Engineer: What surface does this antibody Fv cover on its target, the exodeoxyribonuclease 7 small subunit from Dialister?
The target sequence is MMEKKFEDCMEELSSVVSQLQKEETPLEEMLVQYKKGTEAAMACLTILKETERDIHDISVEIEKLIQQGEETRDKRNNGK
The starting Fv is VH: EVQLVESGGGLVQPGGSLRLSCAASGYTISDYAMHWVRQAPGKGLEWVGYNSLYYSVTNYNEKFKGRFTISSDKSKNTAYLQMNSLRAEDTAVYYCSRLEFGFIFDYWGQGTLVTVSS VL: DIQMTQSPSSLSASVGDRVTITCRASQAITSFLAWYQQKPGKAPKLLIYSASTLQTGVPSRFSGSGSGTDFTLTISSLQPEDFATYYCQEILYGTSTFGQGTKVEIK

The predicted pose of the binder on its target:
Amino acid sequence: MMEKKFEDCMEELSSVVSQLQKEETPLEEMLVQYKKGTEAAMACLTILKETERDIHDISVEIEKLIQQGEETRDKRNNGK
Amino acid sequence: EVQLVESGGGLVQPGGSLRLSCAASGYTISDYAMHWVRQAPGKGLEWVGYNSLYYSVTNYNEKFKGRFTISSDKSKNTAYLQMNSLRAEDTAVYYCSRLEFGFIFDYWGQGTLVTVSS
Amino acid sequence: DIQMTQSPSSLSASVGDRVTITCRASQAITSFLAWYQQKPGKAPKLLIYSASTLQTGVPSRFSGSGSGTDFTLTISSLQPEDFATYYCQEILYGTSTFGQGTKVEIK
Repeated sequence: MMEKKFEDCMEELSSVVSQLQKEETPLEEMLVQYKKGTEAAMACLTILKETERDIHDISVEIEKLIQQGEETRDKRNNGK
Repeated sequence: EVQLVESGGGLVQPGGSLRLSCAASGYTISDYAMHWVRQAPGKGLEWVGYNSLYYSVTNYNEKFKGRFTISSDKSKNTAYLQMNSLRAEDTAVYYCSRLEFGFIFDYWGQGTLVTVSS
Repeated sequence: DIQMTQSPSSLSASVGDRVTITCRASQAITSFLAWYQQKPGKAPKLLIYSASTLQTGVPSRFSGSGSGTDFTLTISSLQPEDFATYYCQEILYGTSTFGQGTKVEIK
């Protein structure tokens, strides 16, 4: 049960990060994906703490999520 | 328009129990994790815990484990904080807040006051 | 669990002053840090997230810096509406921790 939850949320986090790295994704869709990624990351971190798994790999994905979110907000604020 | 409204606060004796509600409108509660934060009079902010309905995950500040239970009811679009074995130091304003992208709390309710006193 | 220590606990300042508040985490949190402003009787208001990113609508006199364990909030020229209590907050490892707060008072 707990391992299936972790794999499900990690899979969603990875999918969100992949989607956010595509340049052709519309801005409103990027914002939805970034919101989904935040929820997935929080859930993954909660489960990792309970199971004492190594957090190194998820930290890398979270850093990518944060950077893509900052770029998305910069696009919205700059503009158009 | 996203709104969060806490309710259920009041006066309760030490050892008593109380359930707080956080009614959400403008979005579906299962789409975002709901966090609880409290503030004792004249003191700082203290994170209580959270629940994610979508991922079926709940976590607590260790200080409250065993006494507090966080849950949500999708059909009522409402989050709950069940507090048991209350103590004087649990006197505080209790807020709910929705976790936003970027790991932040941008929407807060107005808070509900819990007073634990004999 | 992560401990967040703010410095100073309070300070007195005049309008126009440069104010610096620090926050130290007991272990590395990278840039997973936010700053909030709170006035009496009100819910906290987000100022800065991801350590240095200014929230929409927040005046540019507010800035944040730092990473890892040491973080700073700066108000470059204090205004009358900035007298409030400021909190740092981390959210990492499935929990969240606020600093104890820094009260900024008029001199």

Analyst: A helical face, with Thr38 and Met42 in the middle and Lys35, Glu39 and Arg73 among its charges. Everything said here about structures and binding is computed, not measured. Binder residues carry H: or L: and are numbered sequentially along each chain; target residues have no prefix.

Engineer: What do H:p.Val57Leu and L:p.Phe32Leu do?

Analyst: Computed binding goes up sharply, making this design the incumbent. In CDR-H2, the longer leucine keeps Ile47 and trades Thr46 for Lys5 and Ala43. In CDR-L1, L:Leu32 keeps Ile66 but releases Ile62. Extra reach at H:57 may help, though the mutations share the credit.

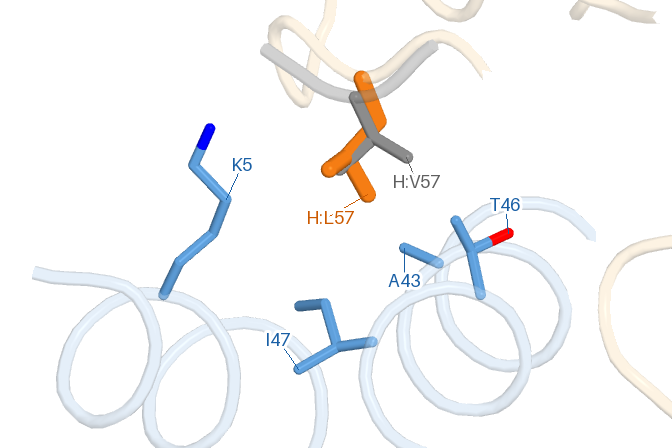
H:p.Val57Leu beside Lys5, Ala43, Thr46 and Ile47, with the old side chain gray, the new one orange and target residues blue. Here and below, any dashes link polar atoms that lie close in one sampled model; only those that persist from model to model count as bonds in the text.

Engineer: How about H:p.Tyr55Leu with L:p.Ile91Tyr?

Analyst: That scores far below the incumbent, with no reliable pose. H:Tyr55 normally lies against Cys9, Glu39, Ala40 and Ala43, and L:Ile91 against Met42. Leucine may cover too little, or the new tyrosine may crowd Met42.

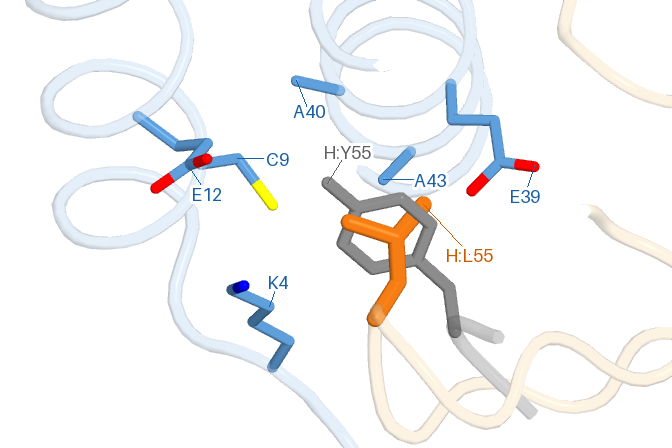
H:p.Tyr55Leu near Cys9, Glu39, Ala40 and Ala43.

Engineer: And H:p.Gly102Phe with H:p.Phe103Gly, in CDR-H3?

Analyst: The swap is predicted to be deleterious. The relocated ring reaches Leu65 and Ile66, but H:102 loses its backbone hydrogen bond to Thr38, and H:103 lets go of Thr38, Ala41 and Leu65. The ring's placement seems to matter.

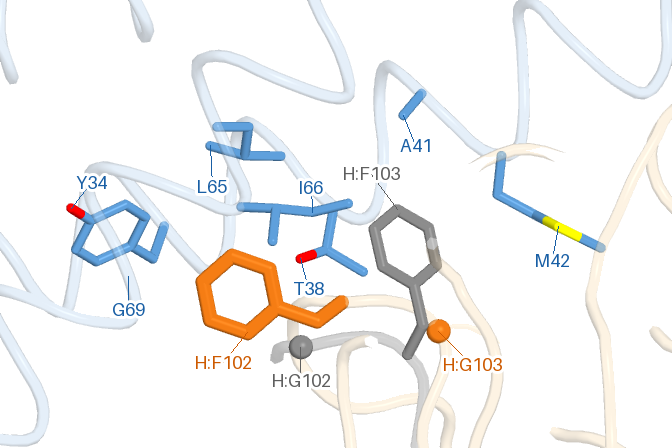
H:p.Gly102Phe and H:p.Phe103Gly with Thr38, Ala41, Leu65 and Ile66.

Engineer: What about H:p.Ala33Ser and L:p.Leu92Tyr?

Analyst: This design is predicted to bind more tightly and becomes the incumbent. In CDR-H1, serine adds a side-chain hydrogen bond to Glu39 alongside the backbone one. In CDR-L3, the larger tyrosine extends the packing from Ile55 to Ile62. Either could explain the gain.

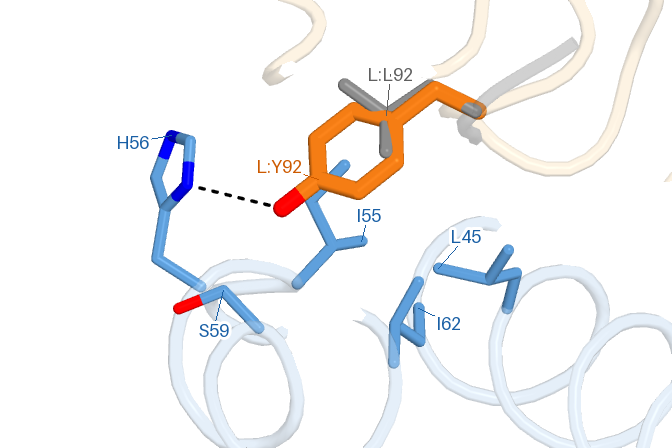
L:p.Leu92Tyr near Leu45, Ile55 and Ile62.

Engineer: How do H:p.Phe103Val and L:p.Tyr92Met fare?

Analyst: Computed binding goes down steeply. Valine only grazes Thr38 and Met42, whereas the ring rested on Thr38, Ala41 and Leu65. Methionine holds Ile55 but loses Ile62. New contacts elsewhere apparently cannot replace two aromatic rings.

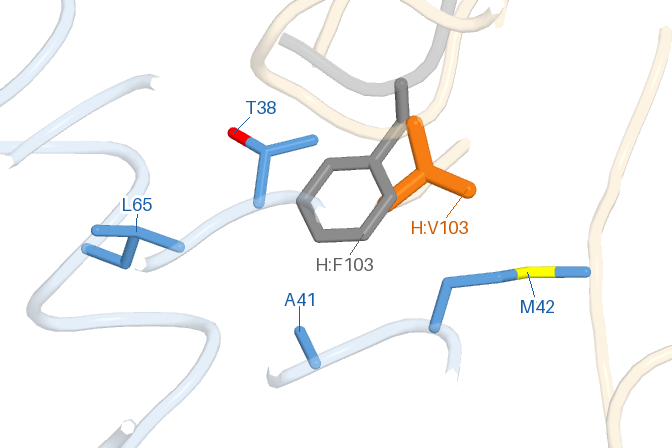
H:p.Phe103Val with Thr38, Ala41, Met42 and Leu65.

Engineer: What does L:p.Leu32Tyr do alone?

Analyst: It is predicted to be neutral, so leucine stays. Tyrosine adds Ile62 to the Ile66 contact, and H:Glu62 gains a salt bridge with Lys49, while L:Tyr49 loses a hydrogen bond to Arg73. These changes may cancel.

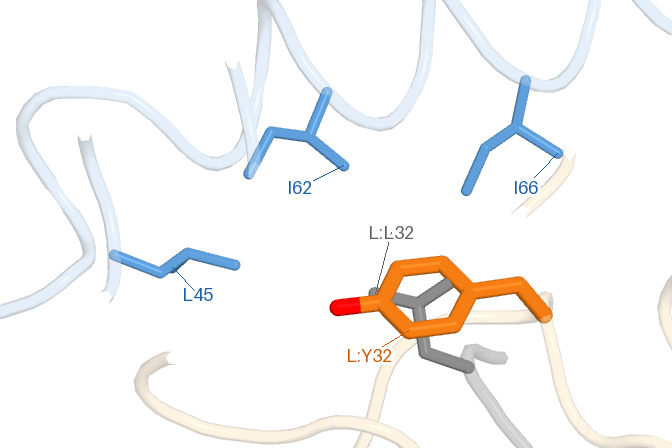
L:p.Leu32Tyr beside Leu45, Ile62 and Ile66.

Engineer: And H:p.Glu100Arg with L:p.Ser50Ile?

Analyst: The pair is predicted to be strongly deleterious, and no dependable pose emerges. H:Glu100 only brushes Thr38, and L:Ser50, in CDR-L2, only brushes Ile66 and Glu70, so lost contacts explain little. Charge reversal or crowding could be responsible.

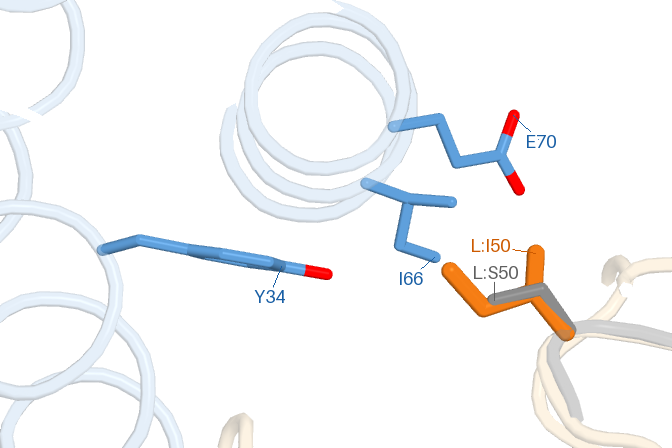
L:p.Ser50Ile laid onto the incumbent's pose, near Tyr34, Ile66 and Glu70.

Engineer: What happens with H:p.Phe101Glu?

Analyst: Computed binding goes up, and this is the new incumbent. Glutamate keeps the ring's packing on Tyr34 and Lys35 and adds a salt bridge and a backbone hydrogen bond with Arg73. L:Tyr49 also gains a hydrogen bond to Glu70. An acid plausibly suits this basic patch.

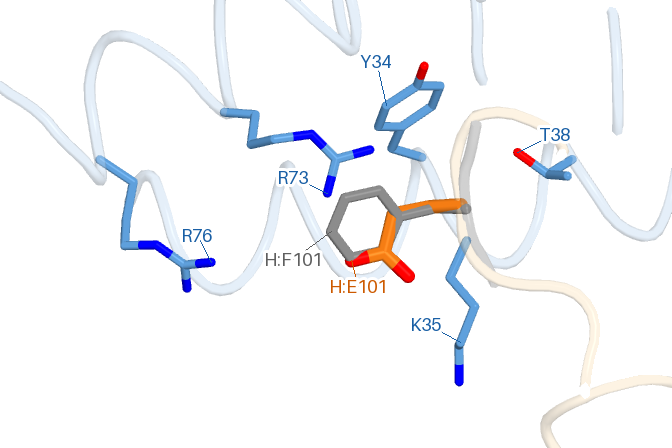
H:p.Phe101Glu among Tyr34, Lys35, Arg73 and Arg76.

Engineer: How about H:p.Ser33Tyr and H:p.Asn59Thr?

Analyst: They score below the incumbent. Tyrosine packs against Glu39 and Met42 but forfeits serine's side-chain hydrogen bond to Glu39. In CDR-H2, threonine keeps Thr46 and adds a hydrogen bond to Glu50. The lost bond may outweigh these additions.

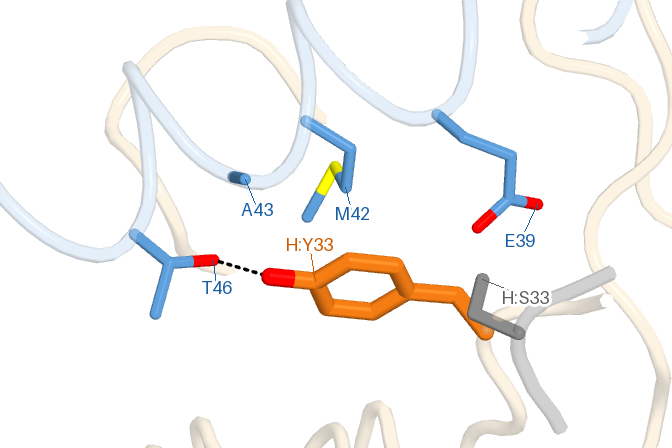
H:p.Ser33Tyr beside Glu39 and Met42.

Engineer: What about H:p.Leu99Phe?

Analyst: It scores level with the incumbent, which stays. Both side chains cover Thr38 and Met42, and H:Phe103 picks up Leu45. Either large hydrophobic residue seems adequate at this CDR-H3 position.

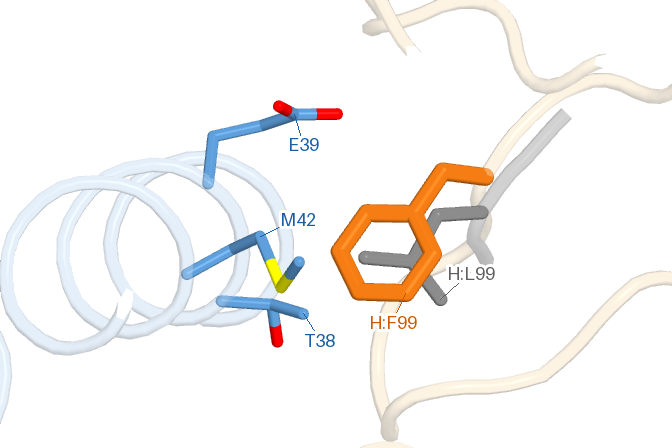
H:p.Leu99Phe with Thr38, Glu39 and Met42.

Engineer: And the reversions H:p.Leu57Val and H:p.Glu101Phe?

Analyst: That design is predicted to bind much more weakly. Valine keeps Ala43 but loses Ile47. Phenylalanine adds packing on Leu31 and Arg73 but cannot form the salt bridge. This fits the earlier preference for glutamate, without isolating leucine's contribution.

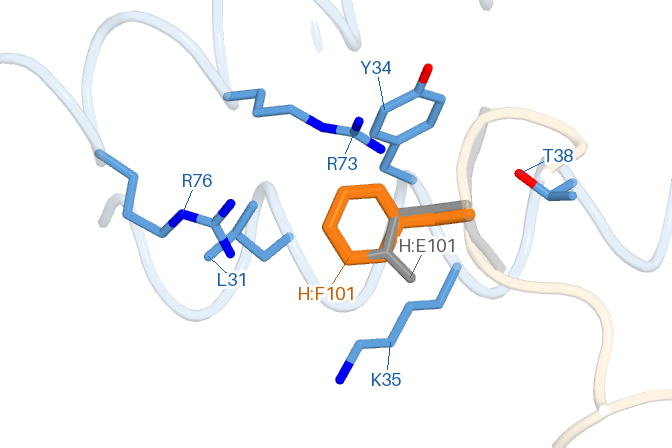
H:p.Glu101Phe among Leu31, Tyr34, Lys35 and Arg73.

Engineer: What do H:p.Asp31Trp and H:p.Phe103Tyr give?

Analyst: Computed binding goes down. In CDR-H1, tryptophan merely skims Lys35 and Glu39, as aspartate does. H:Tyr103 retains Thr38, Ala41 and Ile66, and adds packing on Met42 and a hydrogen bond to its backbone. The contacts do not explain the decline.

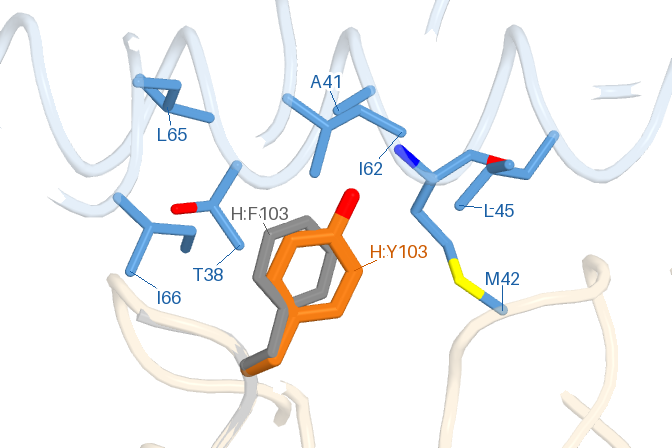
H:p.Phe103Tyr with Thr38, Ala41, Met42 and Ile66.

Engineer: How about L:p.Thr30Ala with L:p.Tyr92Ser?

Analyst: This design is predicted to bind more weakly. Neither replacement keeps a lasting target contact. L:Thr30, in CDR-L1, only grazes Ser59 and Glu63, whereas L:Tyr92 packs on Leu45 and Ile55 in the incumbent, so removing the ring is the likelier cost.

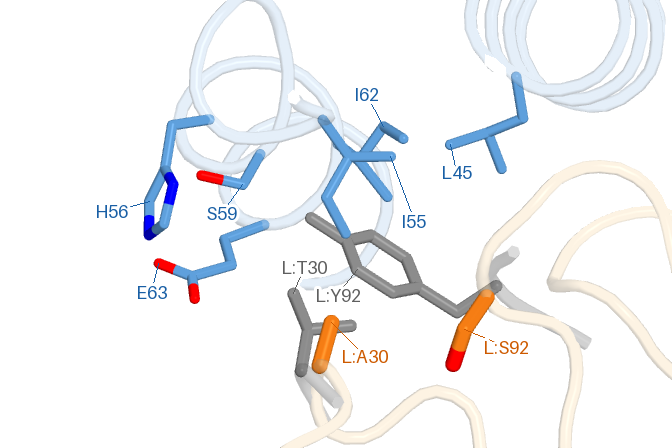
L:p.Tyr92Ser and L:p.Thr30Ala near Leu45, Ile55, Ser59 and Glu63.

Engineer: And H:p.Leu99Ala with L:p.Tyr49Gln?

Analyst: They score far below the incumbent and yield no trustworthy pose. Alanine is probably too short to cover Thr38 and Met42 as leucine does. The other mutation removes a framework tyrosine that packs against and hydrogen-bonds to Glu70. Either loss could matter.

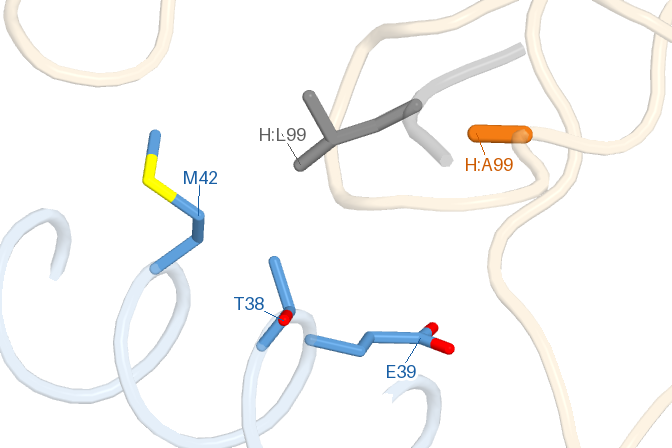
H:p.Leu99Ala beside Thr38, Glu39 and Met42.

Engineer: What about H:p.Phe103Asp and L:p.Ile91Val?

Analyst: Together they are predicted to be severely deleterious. Aspartate keeps Thr38 but loses Ala41 and Ile66, while L:Val91, in CDR-L3, still touches Met42. A short, charged side chain in a hydrophobic patch is the likelier cause.

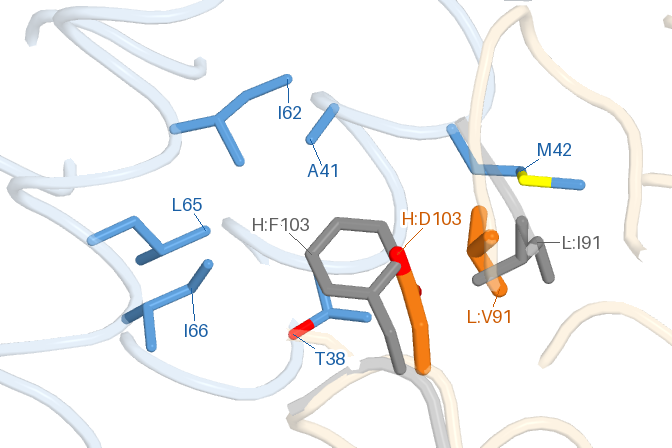
H:p.Phe103Asp and L:p.Ile91Val with Thr38, Ala41, Met42 and Ile66.

Engineer: How do H:p.Asp31Lys and H:p.Tyr55Lys fare?

Analyst: Computed binding goes down a long way, and the pose becomes uncertain. One lysine puts positive charge near Lys35. The other replaces the CDR-H2 ring spanning Cys9, Glu39, Ala40 and Ala43, which a flexible, charged chain probably covers poorly.

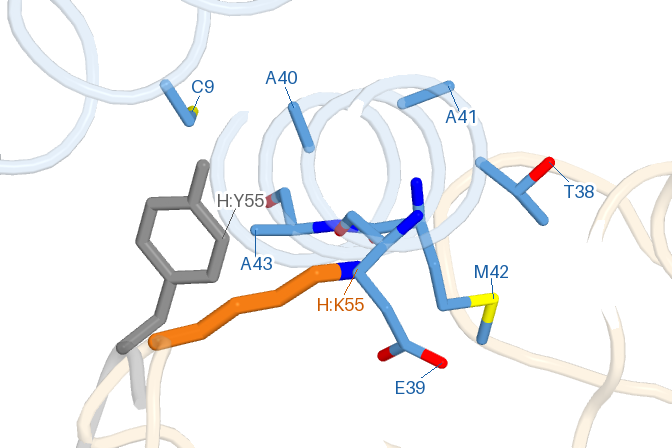
H:p.Tyr55Lys laid onto the incumbent's pose, near Cys9, Glu39, Ala40 and Ala43.

Engineer: And H:p.Leu57Ile with L:p.Gly94Asp?

Analyst: The design scores far below the incumbent. Isoleucine adds Thr46 to Ala43 and Ile47. In CDR-L3, aspartate turns glancing contacts into packing on Leu45 and Lys49, with a salt bridge to the latter. However, the hydrogen bonds from H:Tyr55 to Lys5 and L:Tyr49 to Glu70 disappear. Branching near the backbone or losing glycine's flexibility might strain the loops, but the contacts do not settle it.

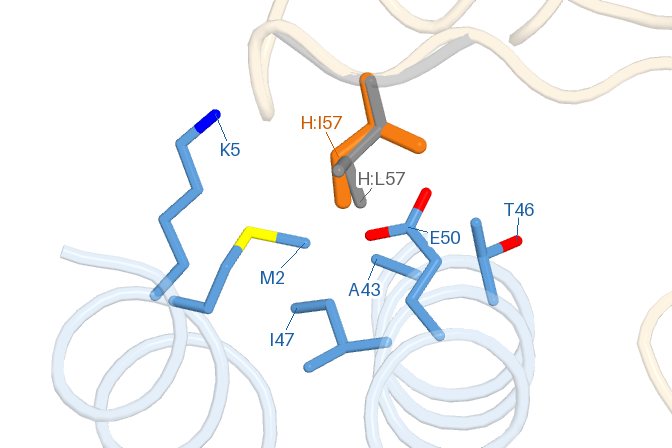
H:p.Leu57Ile near Lys5, Ala43, Thr46 and Ile47.

Engineer: Which design is best overall?

Analyst: The one carrying H:p.Ala33Ser, H:p.Val57Leu, H:p.Phe101Glu, L:p.Phe32Leu and L:p.Leu92Tyr. It is predicted to bind far more tightly than the start, with a confidently modelled interface.
Its sequence is VH: EVQLVESGGGLVQPGGSLRLSCAASGYTISDYSMHWVRQAPGKGLEWVGYNSLYYSLTNYNEKFKGRFTISSDKSKNTAYLQMNSLRAEDTAVYYCSRLEEGFIFDYWGQGTLVTVSS VL: DIQMTQSPSSLSASVGDRVTITCRASQAITSLLAWYQQKPGKAPKLLIYSASTLQTGVPSRFSGSGSGTDFTLTISSLQPEDFATYYCQEIYYGTSTFGQGTKVEIK

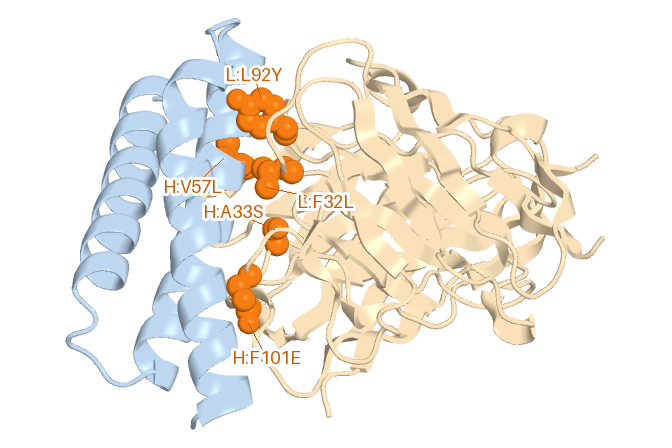
The final complex, with the target pale blue, the binder pale orange and side chains that differ from the start as orange spheres.

Engineer: So what does this target want from a binder?

Analyst: The predictions favor hydrophobic cover at the center: leucine or phenylalanine at H:99 over Thr38 and Met42, with H:Phe103 over Ala41 and Ile66. On the flanks they favor rings at H:55 and L:92, and leucine at H:57; L:32 accepts leucine or tyrosine. Polar partners suit the charges: H:Glu101 for Arg73, H:Ser33 for Glu39 and L:Tyr49 for Glu70. Of the gains, only H:Glu101 is isolated, and most other preferences rest on paired mutations.

The predictions argue against shrinking the central side chains, moving the H:103 ring, or placing charge at H:55 or H:103. They also caution against counting on added contacts, since several designs gain them and still score below the incumbent.